Biochemist: The target is the HicB-like antitoxin of toxin-antitoxin system domain-containing protein from Peptostreptococcus russellii.

Target sequence: MNGASRAYPTILKKTESGYSVFVPDLNIEKEGRDIASALSIVKESIKKMVLKCNKEGIKIPYPHSKKFEHNKDDILTLVEINFKDLMS

Starting minibinder: SLEERQAAVIEKALEVAAALRNRRLRDQLIREATQLSEKYAKAKSEKEKEKVLNELEKLVEEFKKKVKAEQ

Predicted complex (target, then binder):
């Protein structure tokens, strides 16, 4: 409740080998062989970033983008990170 | 297209969440929208995508009413 969970807008783009996944508010880009894999990979990348930033005393950008550059076939989704579970 | 509708409804969900003054309502909207948006992204048929998208649009409209109630 007190910022324990955040949802970052996330853009999936079809590639020749699968899907790219981009989180604009964190400037994270990853790829997976399918949508489930791409989402799993980017969620792990966000978790690692959060843990590193916390260790170093660096603030993690809050989700703030509300308009996104994307093609008509791109998929806009949200990725949730629960900080309580992560910091426990 | 379904993808264009999905993008529009997620953008609207974020706008509505930003307008909600009640933190618990804001968190509820975001949690539910996140669950539905991931379900949309993983759906394997156009029929299932549309079903999930209809649910997501309904969710956003419900919370738009809650923003008005806070005014």
């Amino acid at each position: 409740m007190n910022g324990a969970s955040r949802a970052y807008p996330t853009i999936l783009k079809k590639t020749e080998s699968g899907y790219s996944v981009f989180v604009p508010d964190l400037n994270i880009e990853k790829e997976g062989r399918d949508i489930a894999s791409a989402l799993s990979i980017v969620k792990e990348s966000i978790k690692k970033m959060v843990l590193k930033c916390n260790k170093e005393g660096i603030k993690i950008p809050y989700p703030h983008s509300k308009k996104f550059e994307h093609n008509k076939d791109d998929i806009l989704t949200l990725v949730e990170i629960n900080f309580k579970d992560l910091m426990s | 297209s379904l993808e264009e509708r999905q993008a529009a409804v997620i953008e609207k969900a974020l706008e509505v969440a930003a307008a909600l003054r009640n933190r618990r309502l804001r968190d509820q909207l975001i949690r539910e929208a996140t669950q539905l948006s991931e379900k949309y992204a993983k759906a394997k048929s156009e029929k299932e995508k549309e079903k999930v998208l209809n649910e997501l649009e309904k969710l956003v409209e419900e919370f738009k009413k809650k923003v008005k109630a806070e005014q």

Structural biologist: All structures and binding outcomes here are model predictions, not measurements.

Biochemist: What does A33R+Y40R+A41E do to the binder?

Structural biologist: It is predicted to impair binding severely. Originally, Y40 on helix 2 rests against target I75, A33 grazes target L78, and A41 grazes target L12, I35, I75 and T77. Charges may suit these largely nonpolar surroundings poorly, but the variant cannot be placed reliably, so the cause is uncertain.

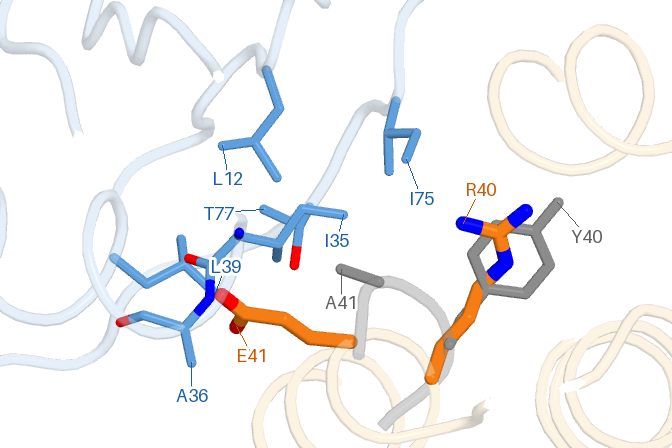
A41E and Y40R overlaid on the earlier pose, with old side chains gray, new ones orange, and target residues including L12, I35 and I75 blue. Each close-up shows one of several predicted models, with close polar atoms joined by dashes; some don't hold up in repeat predictions, and the text doesn't count them.

Biochemist: And Q6R+I10L, again from the starting design?

Structural biologist: That is much less likely to bind, by the model. On helix 1, Q6 had hydrogen-bonded to the target's L76 backbone, while I10 touched target L76 and L78. With no dependable pose afterwards, neither swap can be singled out.

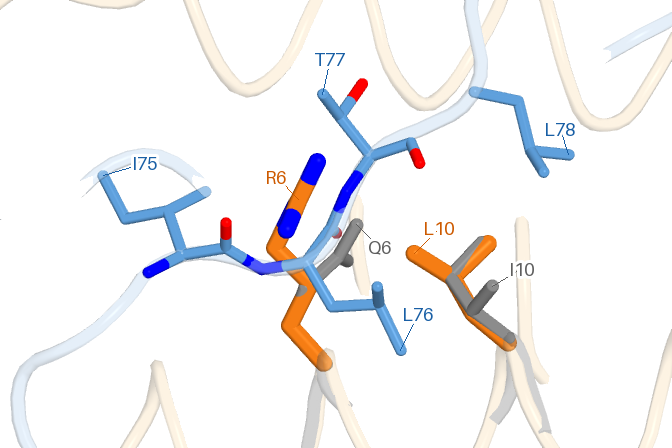
Q6R+I10L overlaid on the earlier pose, beside target L76 and L78.

Biochemist: What about E3N+T34S?

Structural biologist: The modelled interface improves, making this the running best. Where E3 merely touched target D73, N3 hydrogen-bonds to its backbone, and shedding a negative charge there may help. S34 keeps threonine's contact with target L78, while binder L14, I30 and R31 gain contacts with target L78, A7 and E80, respectively. Either swap could be responsible.

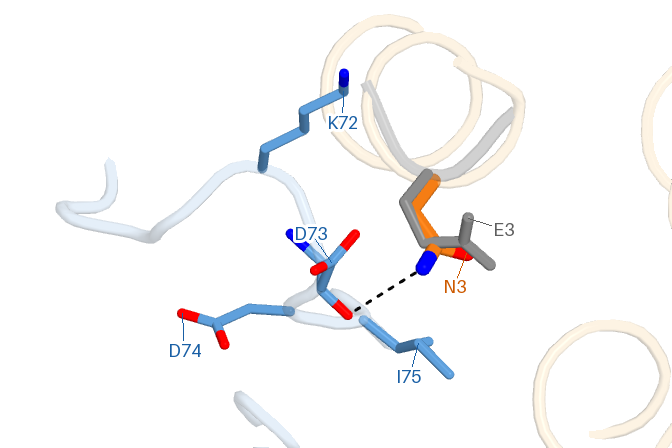
E3N beside target K72, D73 and D74.

Biochemist: Building on that, how does R23F+S37H+E38V fare?

Structural biologist: The predicted effect is strongly negative. Binder R23 and S37 lose hydrogen bonds to the target backbone at N2 and L78, and position 38 trades a salt bridge with target K43 for contacts with L39 and T77. Histidine may be too bulky so near the target's strand, though the swaps aren't separated.

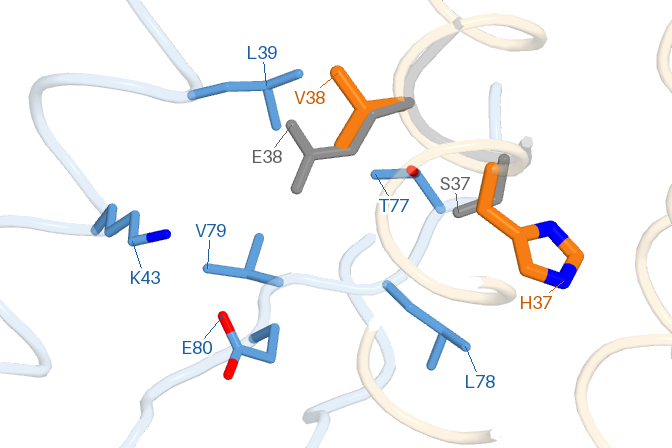
E38V and S37H near target L39, K43, T77 and L78.

Biochemist: What happens with E11Y+A17M+D27E?

Structural biologist: This is predicted to improve binding, and all three swaps join the running best. Position 11 gives up a salt bridge with target K67, but tyrosine lies against target K67, F68 and L76 and hydrogen-bonds to H70 and the F68 backbone. The longer M17 reaches target A7, and E27 bonds to the target's A4 backbone, where D27 only brushed G3. Added reach plausibly helps, but the credit stays with the group.

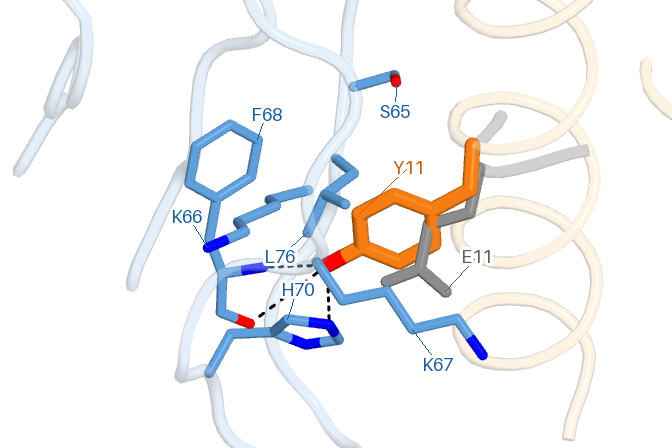
E11Y among target K67, F68, H70 and L76.

Biochemist: And the round with I10M+E15H+A33M?

Structural biologist: It is predicted to be damaging, so it is dropped. M10 keeps isoleucine's partners, H15 gains target K66, and position 33 still just skims target L78. Elsewhere, binder L14 and M17 shift away from target S65 and A7, which may reflect a poorer fit along helix 1.

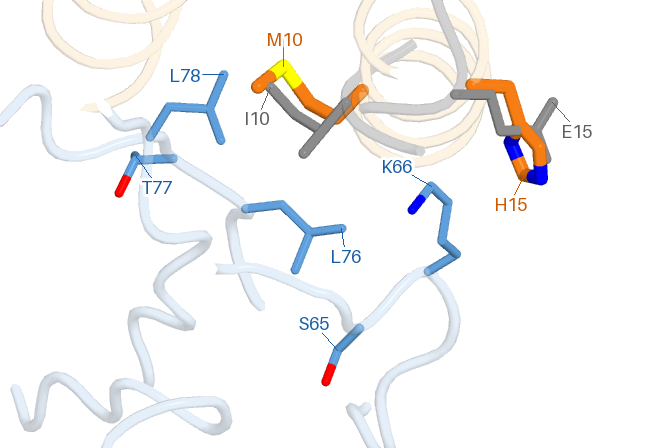
I10M and E15H with target K66, L76, T77 and L78.

Biochemist: What does I10V+E38T give?

Structural biologist: Predicted binding is about unchanged, and the running best stands. The smaller V10 loses target T77 but retains L76 and L78. T38 forfeits the salt bridge to target K43, suggesting that this pairing is dispensable.

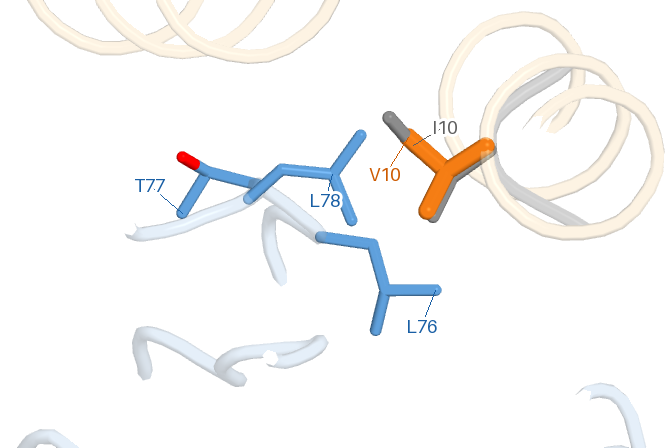
I10V beside target L76, T77 and L78.

Biochemist: How about E27R+S34I?

Structural biologist: The modelled interface deteriorates, so neither is kept. R27 lacks glutamate's hydrogen bond to the target's A4 backbone. I34 adds contact with target A7, but binder I30 and R31 come away from target E80. The larger side chain may displace its neighbours, though R27 could also contribute.

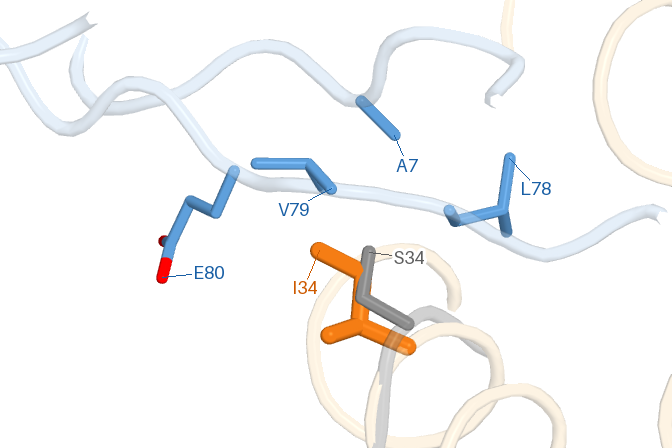
S34I near target A7, L78 and E80.

Biochemist: What comes of N3S+R31W+K42R?

Structural biologist: These are predicted to be tolerated, without displacing the running best. Position 3 moves its hydrogen bond from the backbone of target D73 to that of K72. W31 still touches target E80, and R42 still touches target A36, although its positive charge now sits near target K43.

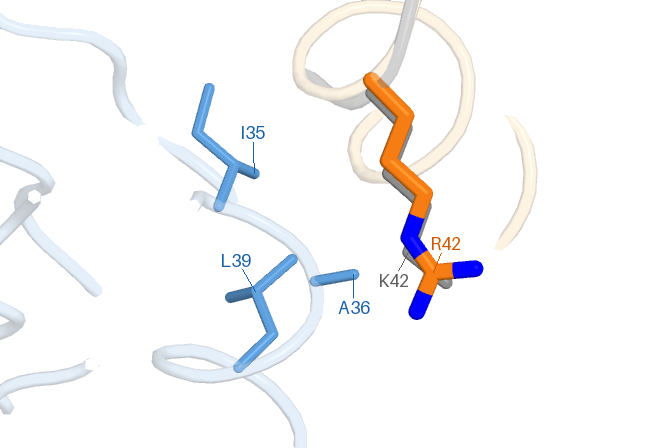
K42R beside target I35, A36 and L39.

Biochemist: And R23L+S37I+E38M?

Structural biologist: By the model, that is far less likely to bind. L23 loosens contact with target G3, and M38 leaves target L39 and K43 for I35. I37 touches the target's strand but has no hydroxyl to bond with the L78 backbone. Since the salt bridge seemed dispensable earlier, losing serine is a likelier cause, although both rounds replacing it also change binder R23.

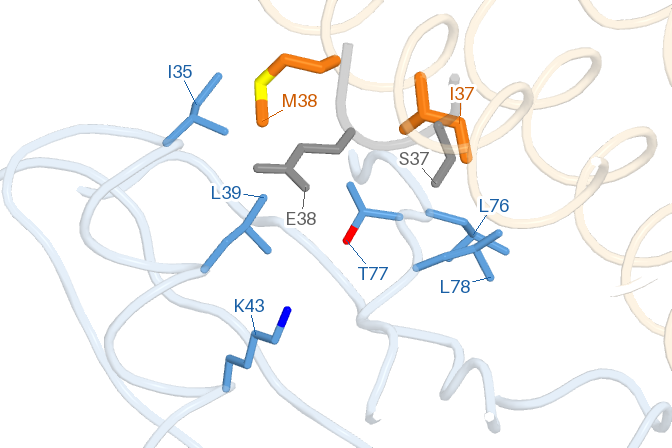
S37I and E38M with target I35, K43, T77 and L78.

Biochemist: What is the outcome of L14M+E38K?

Structural biologist: The predicted effect is neutral, so neither carries forward. M14 keeps leucine's contacts and adds target P63 and H64. K38 stays against target L39 but cannot pair with K43, so even a charge reversal appears acceptable here.

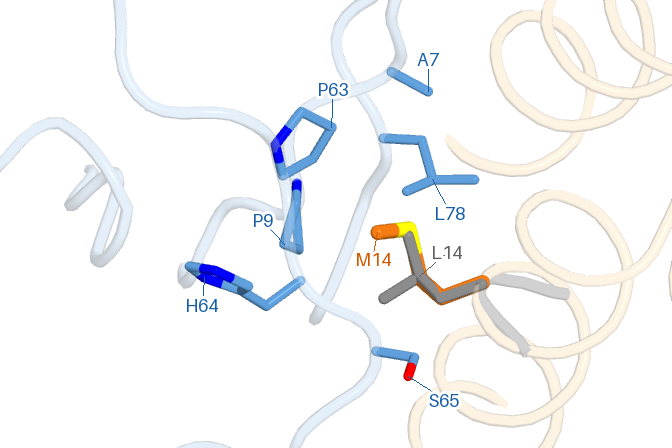
L14M among target P9, P63, H64, S65 and L78.

Biochemist: How does I10V+A41K do?

Structural biologist: It is predicted to be highly damaging. V10 behaves as it did when tolerated, which points to A41K. Alanine sat close to target L12, I35, I75 and T77; lysine instead lies against target L39, and binder R31 and S34 lose their hold on the strand. Probably that snug, mostly nonpolar spot cannot house a long, charged side chain, which would fit the A41E round too.

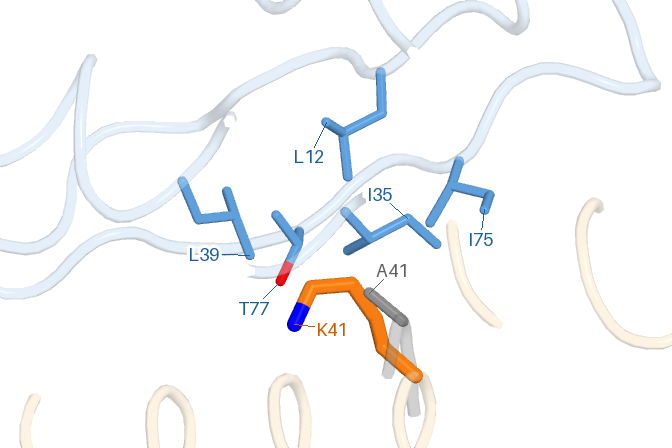
A41K near target L12, I35, L39, I75 and T77.

Biochemist: Back on the running best, what about E15I+E27L?

Structural biologist: The modelled interface is no better or worse, and neither swap stays. Position 15 only brushes target S65 either way. L27 exchanges the hydrogen bond to the target's A4 backbone for packing against S5, which may compensate.

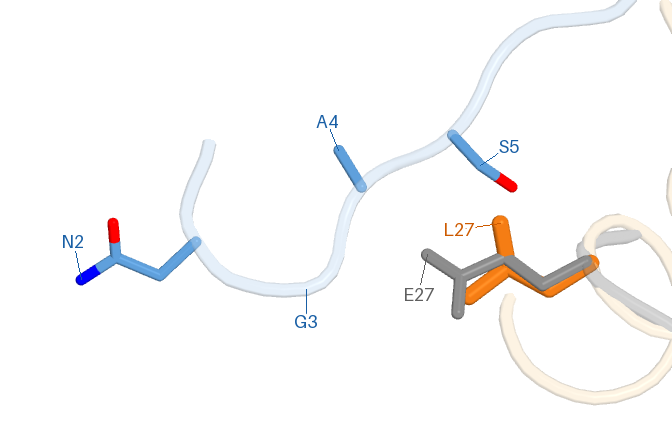
E27L beside target A4 and S5.

Biochemist: And N3Q+R26Q+R31K?

Structural biologist: That is about as likely to bind, by the model, so the running best holds. Q3 touches target D73 without asparagine's hydrogen bond, suggesting that bond is optional. Position 26 has no lasting target contact before or after, and K31 meets target E80 as arginine did.

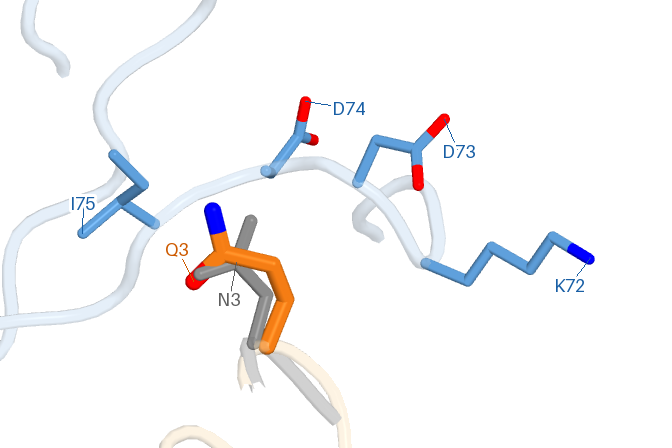
N3Q near target K72, D73 and D74.

Biochemist: What does L14Q+R26K change?

Structural biologist: Predicted binding hardly moves, and the pair is set aside. Q14 touches target P9, S65 and L78 just as leucine did, so reach may matter more there than hydrophobicity. K26 remains without a steady partner.

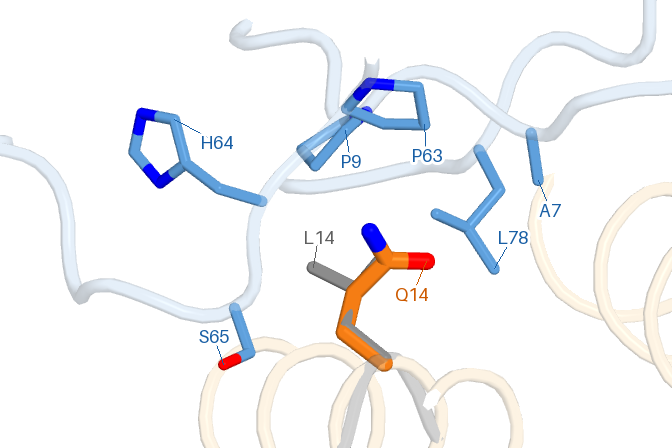
L14Q among target P9, S65 and L78.

Biochemist: How about A33S+E38Y?

Structural biologist: The pair is predicted to be tolerated, but isn't adopted. S33, still small, skims target L78 like alanine. Y38 retains target L39 without the salt bridge, again suggesting a permissive position.

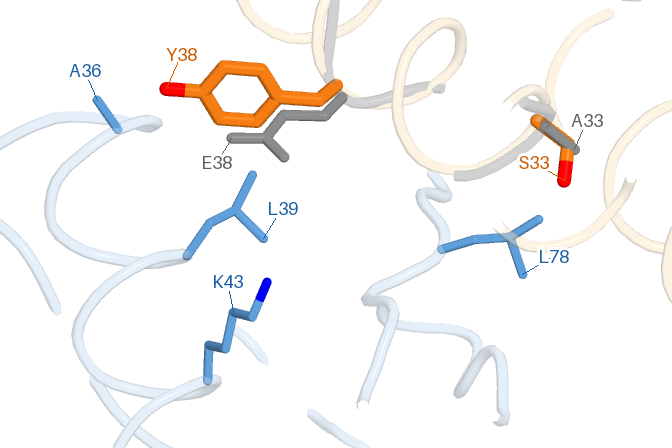
E38Y and A33S with target L39, K43 and L78.

Biochemist: And Y11H+Y40S?

Structural biologist: The predicted effect is negligible. H11 preserves ring packing against target F68 and L76 and the hydrogen bond to H70, though not the K67 contact or the bond to the F68 backbone. S40 gives up tyrosine's contact with target I75, apparently at little cost.

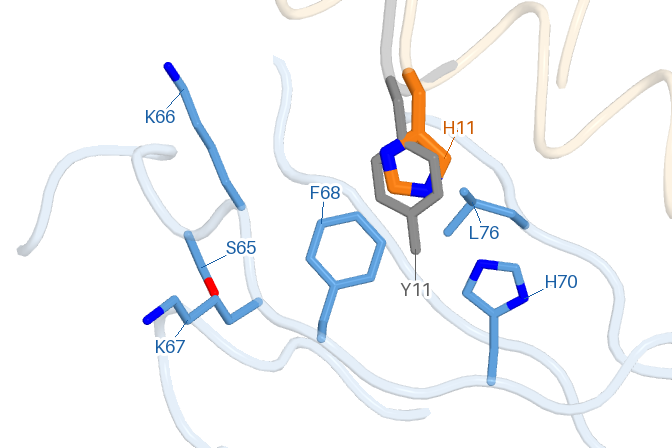
Y11H beside target F68, H70 and L76.

Biochemist: Which design is best overall?

Structural biologist: The one carrying E3N+T34S and E11Y+A17M+D27E. It is predicted to bind far better than the starting design, with a confidently modelled interface.

Its sequence: SLNERQAAVIYKALEVMAALRNRRLREQLIREASQLSEKYAKAKSEKEKEKVLNELEKLVEEFKKKVKAEQ

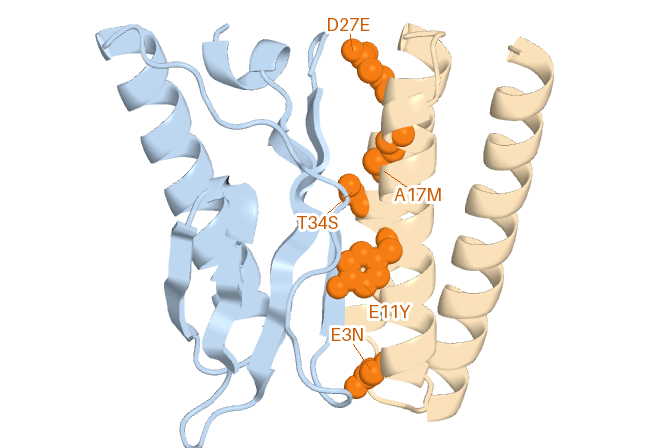
The whole final complex, with the target pale blue, the binder pale orange, and side chains that differ from the start as orange spheres.

Biochemist: So what does this target want from a binder?

Structural biologist: The predictions favor two helices covering the target's strand from I75 to E80. Binder Q6 and S37 supply hydrogen bonds to its backbone, and isoleucine or valine at 10 covers target L76 and L78. Binder position 11 suits a ring that can hydrogen-bond to target H70, and position 41 suits a small alanine. A neutral polar residue at 3, along with M17, E27 and S34, belongs to the favored combination, though none is isolated as a cause. Binder positions 14, 26, 31 and 38 accept some variety.

The predictions argue against long, charged side chains at 41. Less certainly, because those swaps come in groups, they also disfavor bulk at 33, 34 or 37 and replacing Q6 or R23.